# Mutating a minibinder against a Trichuris K Homology domain

The target is a K Homology domain-containing protein from Trichuris.

Target sequence: MPVKKEVQIGEKRFSLPGDEVGMATENSKLGPGLGVTKMVLTSQRCGIVKQRGKWVWLDYLEKRYVPNVGDQVVGQVTHKISDGWRVEVGCAALVNLPYMSFENATKRFRPNVQIGDLVYGKIVETVEAEMSCIGHNYGVLPSGGNILRLAPGDARRLLLHYNVVAETIGKKFASEITCGVNGWVYIKAAEHKQMIIIANAIQRSLLASNDEMATVINSVIRAQ

Starting binder: MDLKEKHEALLESAKKRDPMMYAFFSLQEEAIEAYRNGEISYEELRERLYDAVELASKLFDSEFPEEVLEIFEEYEDELEEQQ

This is the structural model for those sequences.
Amino acid sequence: MPVKKEVQIGEKRFSLPGDEVGMATENSKLGPGLGVTKMVLTSQRCGIVKQRGKWVWLDYLEKRYVPNVGDQVVGQVTHKISDGWRVEVGCAALVNLPYMSFENATKRFRPNVQIGDLVYGKIVETVEAEMSCIGHNYGVLPSGGNILRLAPGDARRLLLHYNVVAETIGKKFASEITCGVNGWVYIKAAEHKQMIIIANAIQRSLLASNDEMATVINSVIRAQ
Amino acid sequence: MDLKEKHEALLESAKKRDPMMYAFFSLQEEAIEAYRNGEISYEELRERLYDAVELASKLFDSEFPEEVLEIFEEYEDELEEQQ
């Protein structure tokens, strides 16, 4: 039998629409963002070409999140430090979260925040990035939820249509959906399967026209 | 290891690592069974598996978990041979 053939791609390649990024083989499987013309792989969008096994796809490159003072963001605690925590929010550097930046914090009482916890808060400083969880609805997000990571532009579209999306989902599932302008969407529902379905419904709705978002959400939910 | 055994091993590994990943794989298994039972078309199954690959990149810390791609790749090959 013939030897299994692999897609031939240059190492870690950023691409623009129309760029030739490698050669297909007969056993190639093409994921999102790539096309084939005469065995030549062509990028259809801005992104980084990725390969795993037979699959080749484009990881669409959106701008990394750039913090602005006042931005409401969802993040994940990655490090504990002497005066608080560092939080990943998808920007170039980790964001500082001082323990005094919680409603219940005092010099004698630190909030119970663990590595891996998800937080919702506001960017208060950008030179040395810092966030605060002082304010309405900020803080450690309830355990048992998960993160859908969107490009910032998609997250802004979700925020613009939040009421339609959340109401449509809420007719079927009791859920909490918190969207940060950084592209991170917290989803919590009664069951993990429901959270997967909700995440897919959100993802699919962002490809639909404004008028069709609810219809697409209902279609995804019905398809299970 | 055959495809069924690979899938079962992936489910067991996911159960230990991440309940979301377990739920994710369980939903794809349900779609495959729905196709086998005649409840959805082959084209509908393919769309759901392609959606799942894209969704996995947004839900999990790795871009595409290698195990997910391997299993979908083999299921797709098996399904195409049966068509």

All structures and binding effects described here are predicted, not measured.

## Glu30Phe, Arg48Met and Leu69Val

How do these mutations alter the way the binder recognises the target?

Prediction: Recognition worsens sharply. In the starting binder, Glu30 forms a salt bridge with target Lys193, Arg48 hydrogen-bonds to the backbone of target Ala223, and Leu69 rests on target Trp55 and Trp57. The mutant has no reliable bound structure, so the cause is unclear.

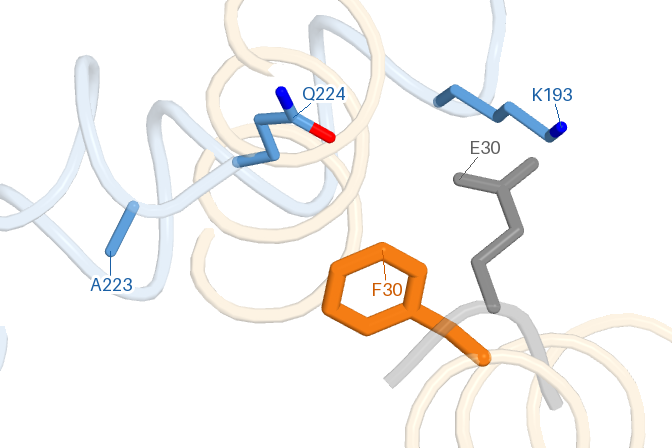
Glu30Phe overlaid on the earlier pose near target Lys193, with the old side chain gray, the new one orange and target residues blue. Each close-up shows one of several predicted models, with close polar atoms joined by dashes; only those that persist from model to model count as bonds in the text.

## Asp51Asn, Glu63Asp and Glu73Gln

Suppose these mutations were introduced. What would happen to binding?

Prediction: Probably little change. Asn51 still touches target Arg204 but gives up the salt bridge, while Asp63 gains one with target Lys50. Gln73 keeps target Lys54 and loses Trp55. Gains and losses may cancel, and the starting design stays.

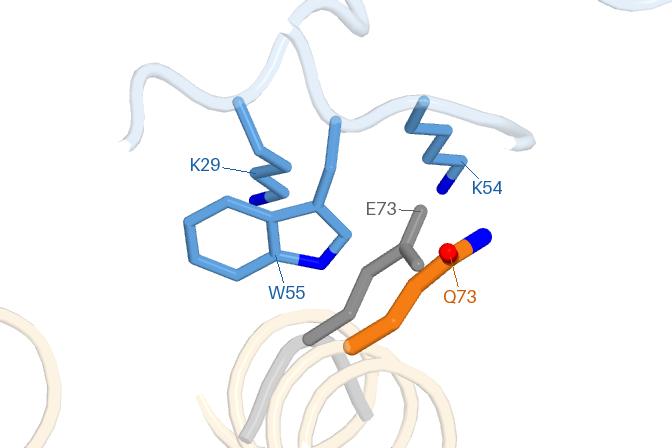
Glu73Gln beside target Lys29, Lys54 and Trp55.

## Leu27Phe, Leu55Phe, Glu63Lys and Glu73Asp

Does this set weaken the interaction with the target?

Prediction: Yes, it does. Phe27 reaches further, to target Ile197 and Gln224, Phe55 adds target Ile196, and Asp73 pairs with target Lys29. Lys63 makes no lasting contact. However, binder Phe24, Glu54 and Lys58 each lose a packing partner, suggesting that the new rings disturb their neighbours.

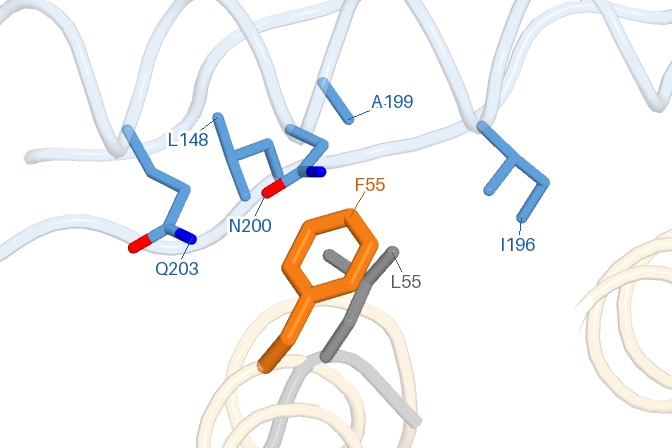
Leu55Phe among target Ile196, Ala199, Asn200 and Gln203.

## Glu54Thr, Leu59Met, Glu73Phe and Glu76Ile

How does predicted affinity change with these mutations?

Prediction: It rises, and all four carry forward. Thr54 hydrogen-bonds to target Gln203 and touches Pro32. Flexible Met59 adds target Ile196 to its contacts with Leu148 and Ala199.

On the binder's fourth helix, Phe73 spreads across target Gly31, Pro32, Trp55 and Trp57, while Ile76 trades a salt bridge with target Lys29 for packing on Trp55. Nonpolar side chains plausibly cover these tryptophans better than glutamates do, though no single mutation can take the credit.

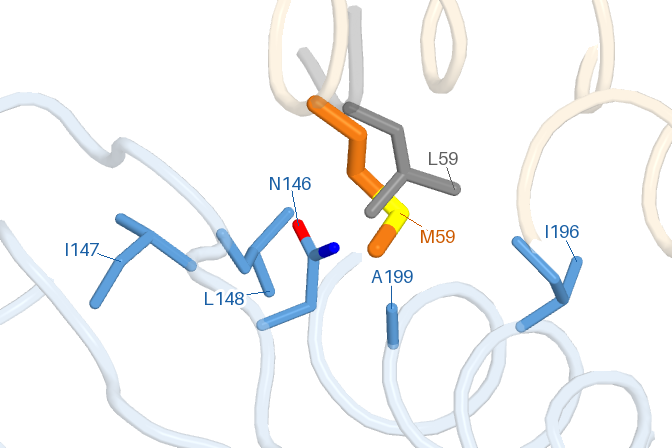
Leu59Met beside target Leu148, Ile196 and Ala199.

## Arg48His, Glu66Ile and Glu70Asp

Does this mutant bind more tightly than the best design so far?

Prediction: No, binding is essentially unchanged, and the mutations are dropped. His48 loses the hydrogen bond to target Ala223. Ile66 and Asp70 give up salt bridges with target Arg52, and Ile66 also with Lys50, and they meet Trp57 and Trp55 respectively as the binder shifts. Those polar links appear replaceable.

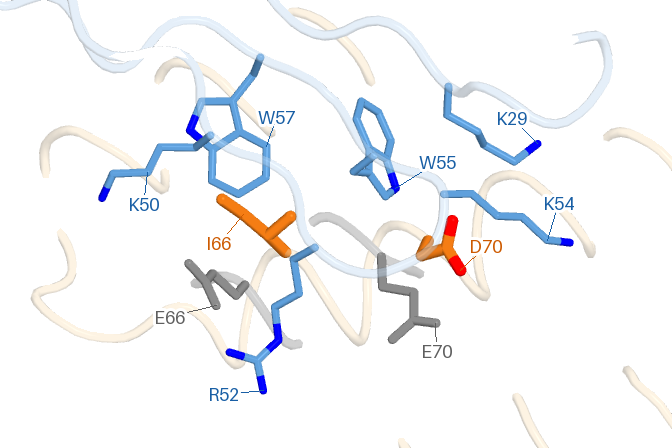
Glu70Asp and Glu66Ile near target Lys50, Arg52, Trp55 and Trp57.

## Ala23Ile, Tyr50Phe, Val53Ser and Leu55Phe

How do these mutations affect recognition of the target?

Prediction: Recognition worsens greatly, with no dependable binding pose. Binder Ala23 lies against target His192 and Lys193, and Leu55 against target Ala199, Asn200 and Gln203, so larger residues may crowd that helix. Phe50 also lacks the hydroxyl available for bonding to the target's Leu30 backbone, and Ser53 offers target Pro32 less nonpolar surface than valine.

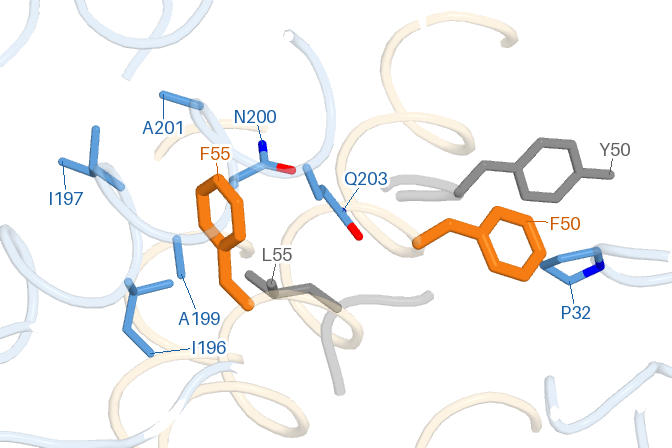
Leu55Phe and Tyr50Phe overlaid on the earlier pose near target Pro32, Ala199, Asn200 and Gln203.

## Pro19Lys, Leu55Met, Lys58His and Phe73Ile

What would happen to binding with these mutations?

Prediction: It would probably weaken a great deal. Lys19 still meets target His192, but Met55 swaps target Gln203 for Ile196, and His58 leaves target Leu148 for Tyr60. Ile73 keeps both tryptophans yet loses target Gly31 and Pro32. Three hydrogen bonds to target Gln203 also vanish, so the damage may be shared.

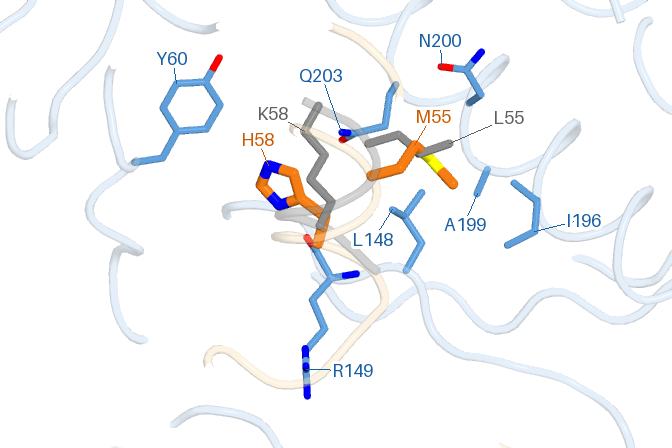
Lys58His and Leu55Met near target Tyr60, Leu148, Arg149 and Gln203.

## Pro19Val, Met59Val and Glu81Gln

Do these mutations weaken the interaction?

Prediction: Yes, severely, leaving no trustworthy model of the complex. Short, branched valine may fail to span target Leu148, Ile196 and Ala199 as binder Met59 does. Replacing Pro19, which touches target His192, could also matter, whereas Glu81 only grazes target Lys54.

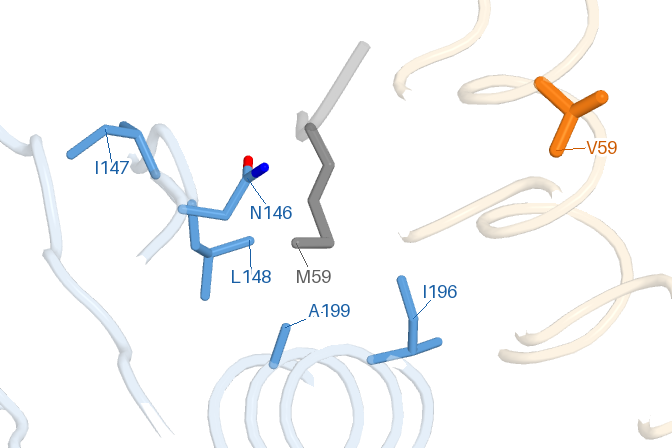
Met59Val overlaid on the earlier pose beside target Leu148, Ile196 and Ala199.

## Lys58Tyr, Phe73Trp and Glu74Met

What do these mutations do to predicted affinity?

Prediction: It falls. Tyr58 keeps target Leu148 and adds Tyr60, but the binder shifts and loses its hydrogen bonds to target Gln203. Trp73 touches target Lys29 and Trp55, abandoning Gly31, Pro32 and Trp57, and Met74 finds no steady partner. Phenylalanine may fit position 73 better than the larger ring.

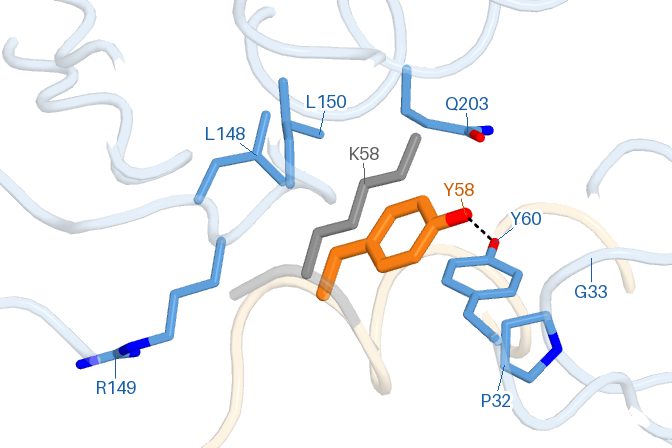
Lys58Tyr beside target Tyr60, Leu148, Arg149 and Gln203.

## Met20Glu, Ala23Leu and Phe60Trp

Does this mutant bind more tightly than the best design so far?

Prediction: No, it binds far more weakly and cannot be placed with confidence. Binder Met20 nestles among target Asn146, His192, Met195 and Ile196, where burying a charge is likely costly. Leu23 again enlarges the alanine, and Trp60 adds bulk to a binder loop that only brushes target Ile196.

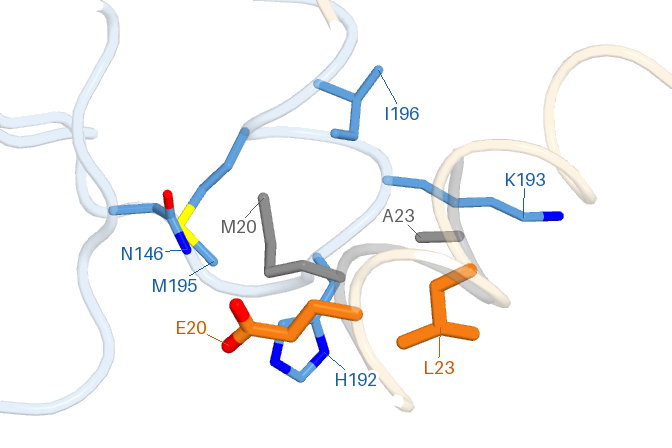
Met20Glu and Ala23Leu overlaid on the earlier pose near target His192, Lys193, Met195 and Ile196.

## Glu47Leu, Tyr50Asn and Leu69Gln

How do these mutations change the way the target is recognised?

Prediction: Recognition improves, and all three are kept. Leu47 replaces a salt bridge to target Arg204 with packing. Asn50 settles against target Pro32, while binder Arg46 takes over the tyrosine's hydrogen bond to the target's Leu30 backbone. Gln69 still packs on target Trp57 and adds a hydrogen bond, a reminder that tryptophan has a polar side too.

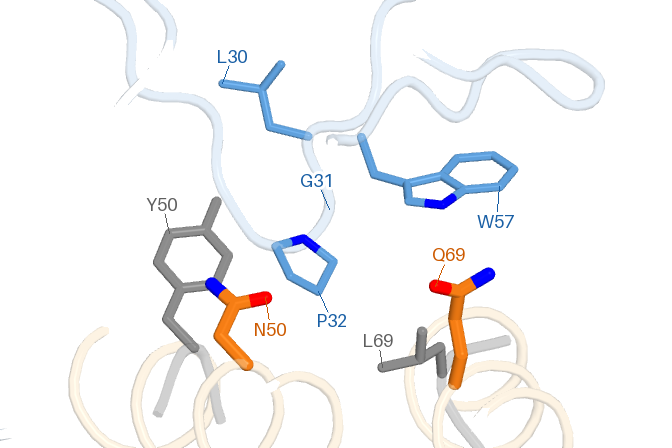
Tyr50Asn and Leu69Gln near target Leu30, Gly31, Pro32 and Trp57.

## Phe24Leu, Ser57Gln and Lys58Leu

Suppose the binder gained these mutations. How would binding respond?

Prediction: It would likely improve, making this the best design so far. Leu24 preserves the contact with target Ile196. Where serine hardly reached target Tyr60, Gln57 packs against it and hydrogen-bonds to the backbone of target Leu58 and Tyr60.

Binder Leu58 loses lysine's hydrogen bond to target Gln203, but packs on Tyr60 and Leu148 and keeps the backbone pairing with Arg149. It also removes a positive charge near target Arg45. That may help, although the mutants with histidine or tyrosine here fared poorly, so charge is unlikely to be the whole story.

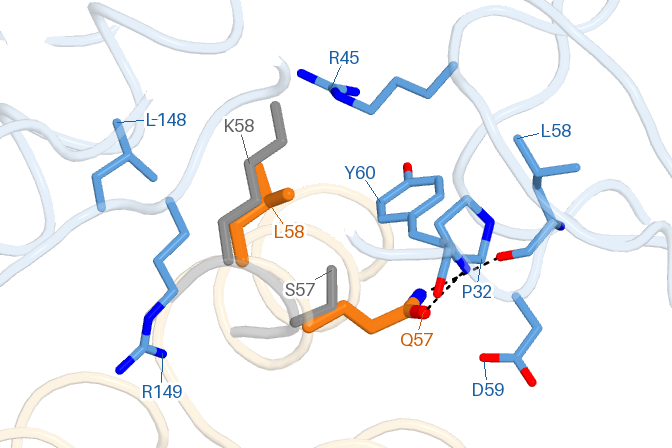
Lys58Leu and Ser57Gln near target Arg45, Leu58, Tyr60 and Leu148.

## Ala23Ile, Arg48Ala, Leu55Gln and Glu70Ala

Does this combination weaken the interaction?

Prediction: Yes, drastically, and no convincing pose emerges. The alanines cannot make the side-chain links from binder Arg48 to target Ala223 or from Glu70 to target Arg52, though an earlier mutant tolerated losing both. Likelier suspects are the bulk of Ile23 and the loss of leucine's fit against target Ala199 and Asn200.

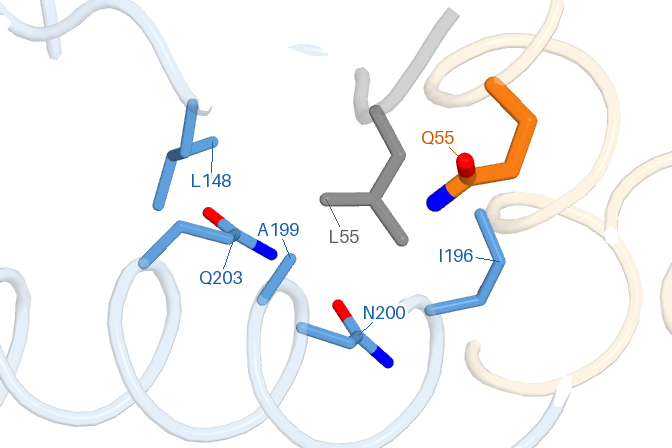
Leu55Gln overlaid on the earlier pose near target Ala199, Asn200 and Gln203.

## Leu11Lys, Ser13Glu and Val53Ile

How does predicted affinity respond to these mutations?

Prediction: It falls. Binder positions 11 and 13, on the first helix, make no steady target contact before or after. Ile53 touches target Pro32 just as valine does, and binder Asp61 even gains a salt bridge with target Arg149. The contacts do not explain this result.

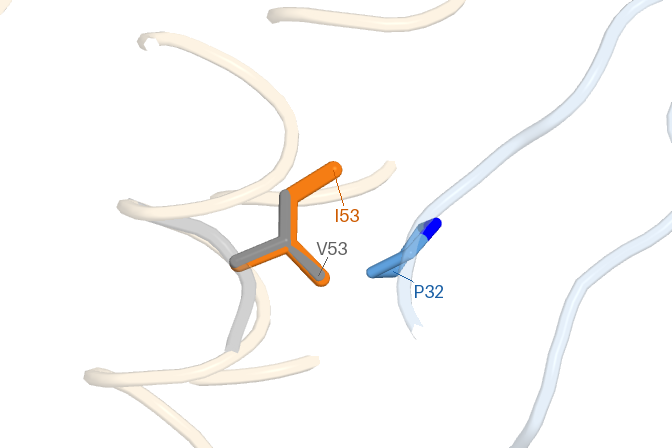
Val53Ile beside target Pro32.

## Thr54Trp, Glu70Ile, Ile76Trp and Glu80Asp

Does this mutant bind more tightly than the best design so far?

Prediction: No, binding is weaker. Trp54 touches a broad patch, including target Pro32, Arg45 and Gln203, but loses threonine's hydrogen bond to target Tyr60. Ile70 exchanges a salt bridge with target Arg52 for packing, Trp76 loses hold of target Trp55, and Asp80 still pairs with target Lys29. The extra surface apparently does not repay the losses.

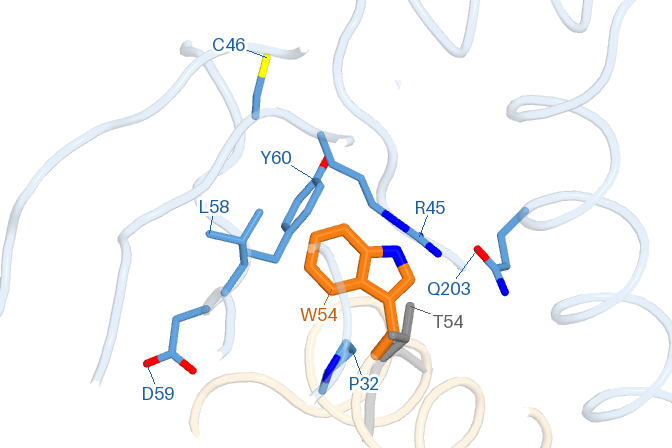
Thr54Trp among target Pro32, Arg45, Tyr60 and Gln203.

## What this target wants

The best design overall carries Phe24Leu, Glu47Leu, Tyr50Asn, Glu54Thr, Ser57Gln, Lys58Leu, Leu59Met, Leu69Gln, Glu73Phe and Glu76Ile. It is predicted to bind far better than the starting binder.

Final sequence: MDLKEKHEALLESAKKRDPMMYALFSLQEEAIEAYRNGEISYEELRLRLNDAVTLAQLMFDSEFPEEVQEIFFEYIDELEEQQ

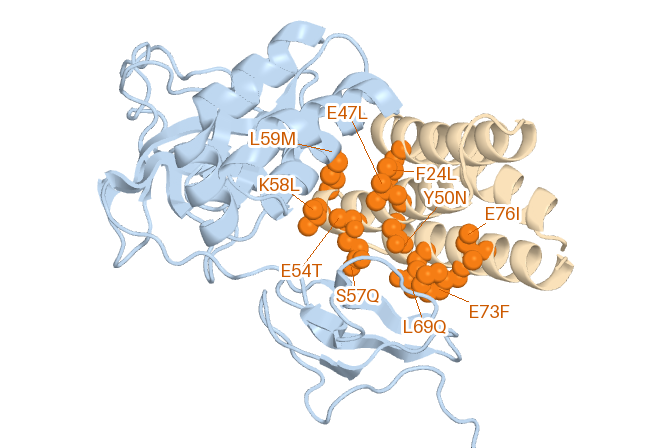
The final complex, with the target pale blue, the binder pale orange and the side chains that differ from the start as orange spheres.

Mutations always came in groups, so lessons about single positions are inferences. Against the target helix running from His192 to Arg204, the predictions favor a close nonpolar fit from binder Met20, Ala23, Leu24, Leu27, Leu55 and Met59. Around target Tyr60 and Leu148, they favor binder Leu58 for packing, with Thr54 and Gln57 supplying hydrogen bonds. Binder Asn50 and Val53 cover target Pro32.

At target Trp55 and Trp57, the predictions favor binder Phe73 and Ile76 alongside a hydrogen-bonding Gln69. Salt bridges to target Lys29, Arg52, Lys193 and Arg204 complete the interface, though several prove exchangeable.

The changes to avoid are those found only in mutants with weaker predicted binding: enlarging binder Ala23, replacing Pro19 or Leu55, charging position 20, shortening Met59 to valine, and putting rings at 58 or tryptophan at 54, 73 or 76.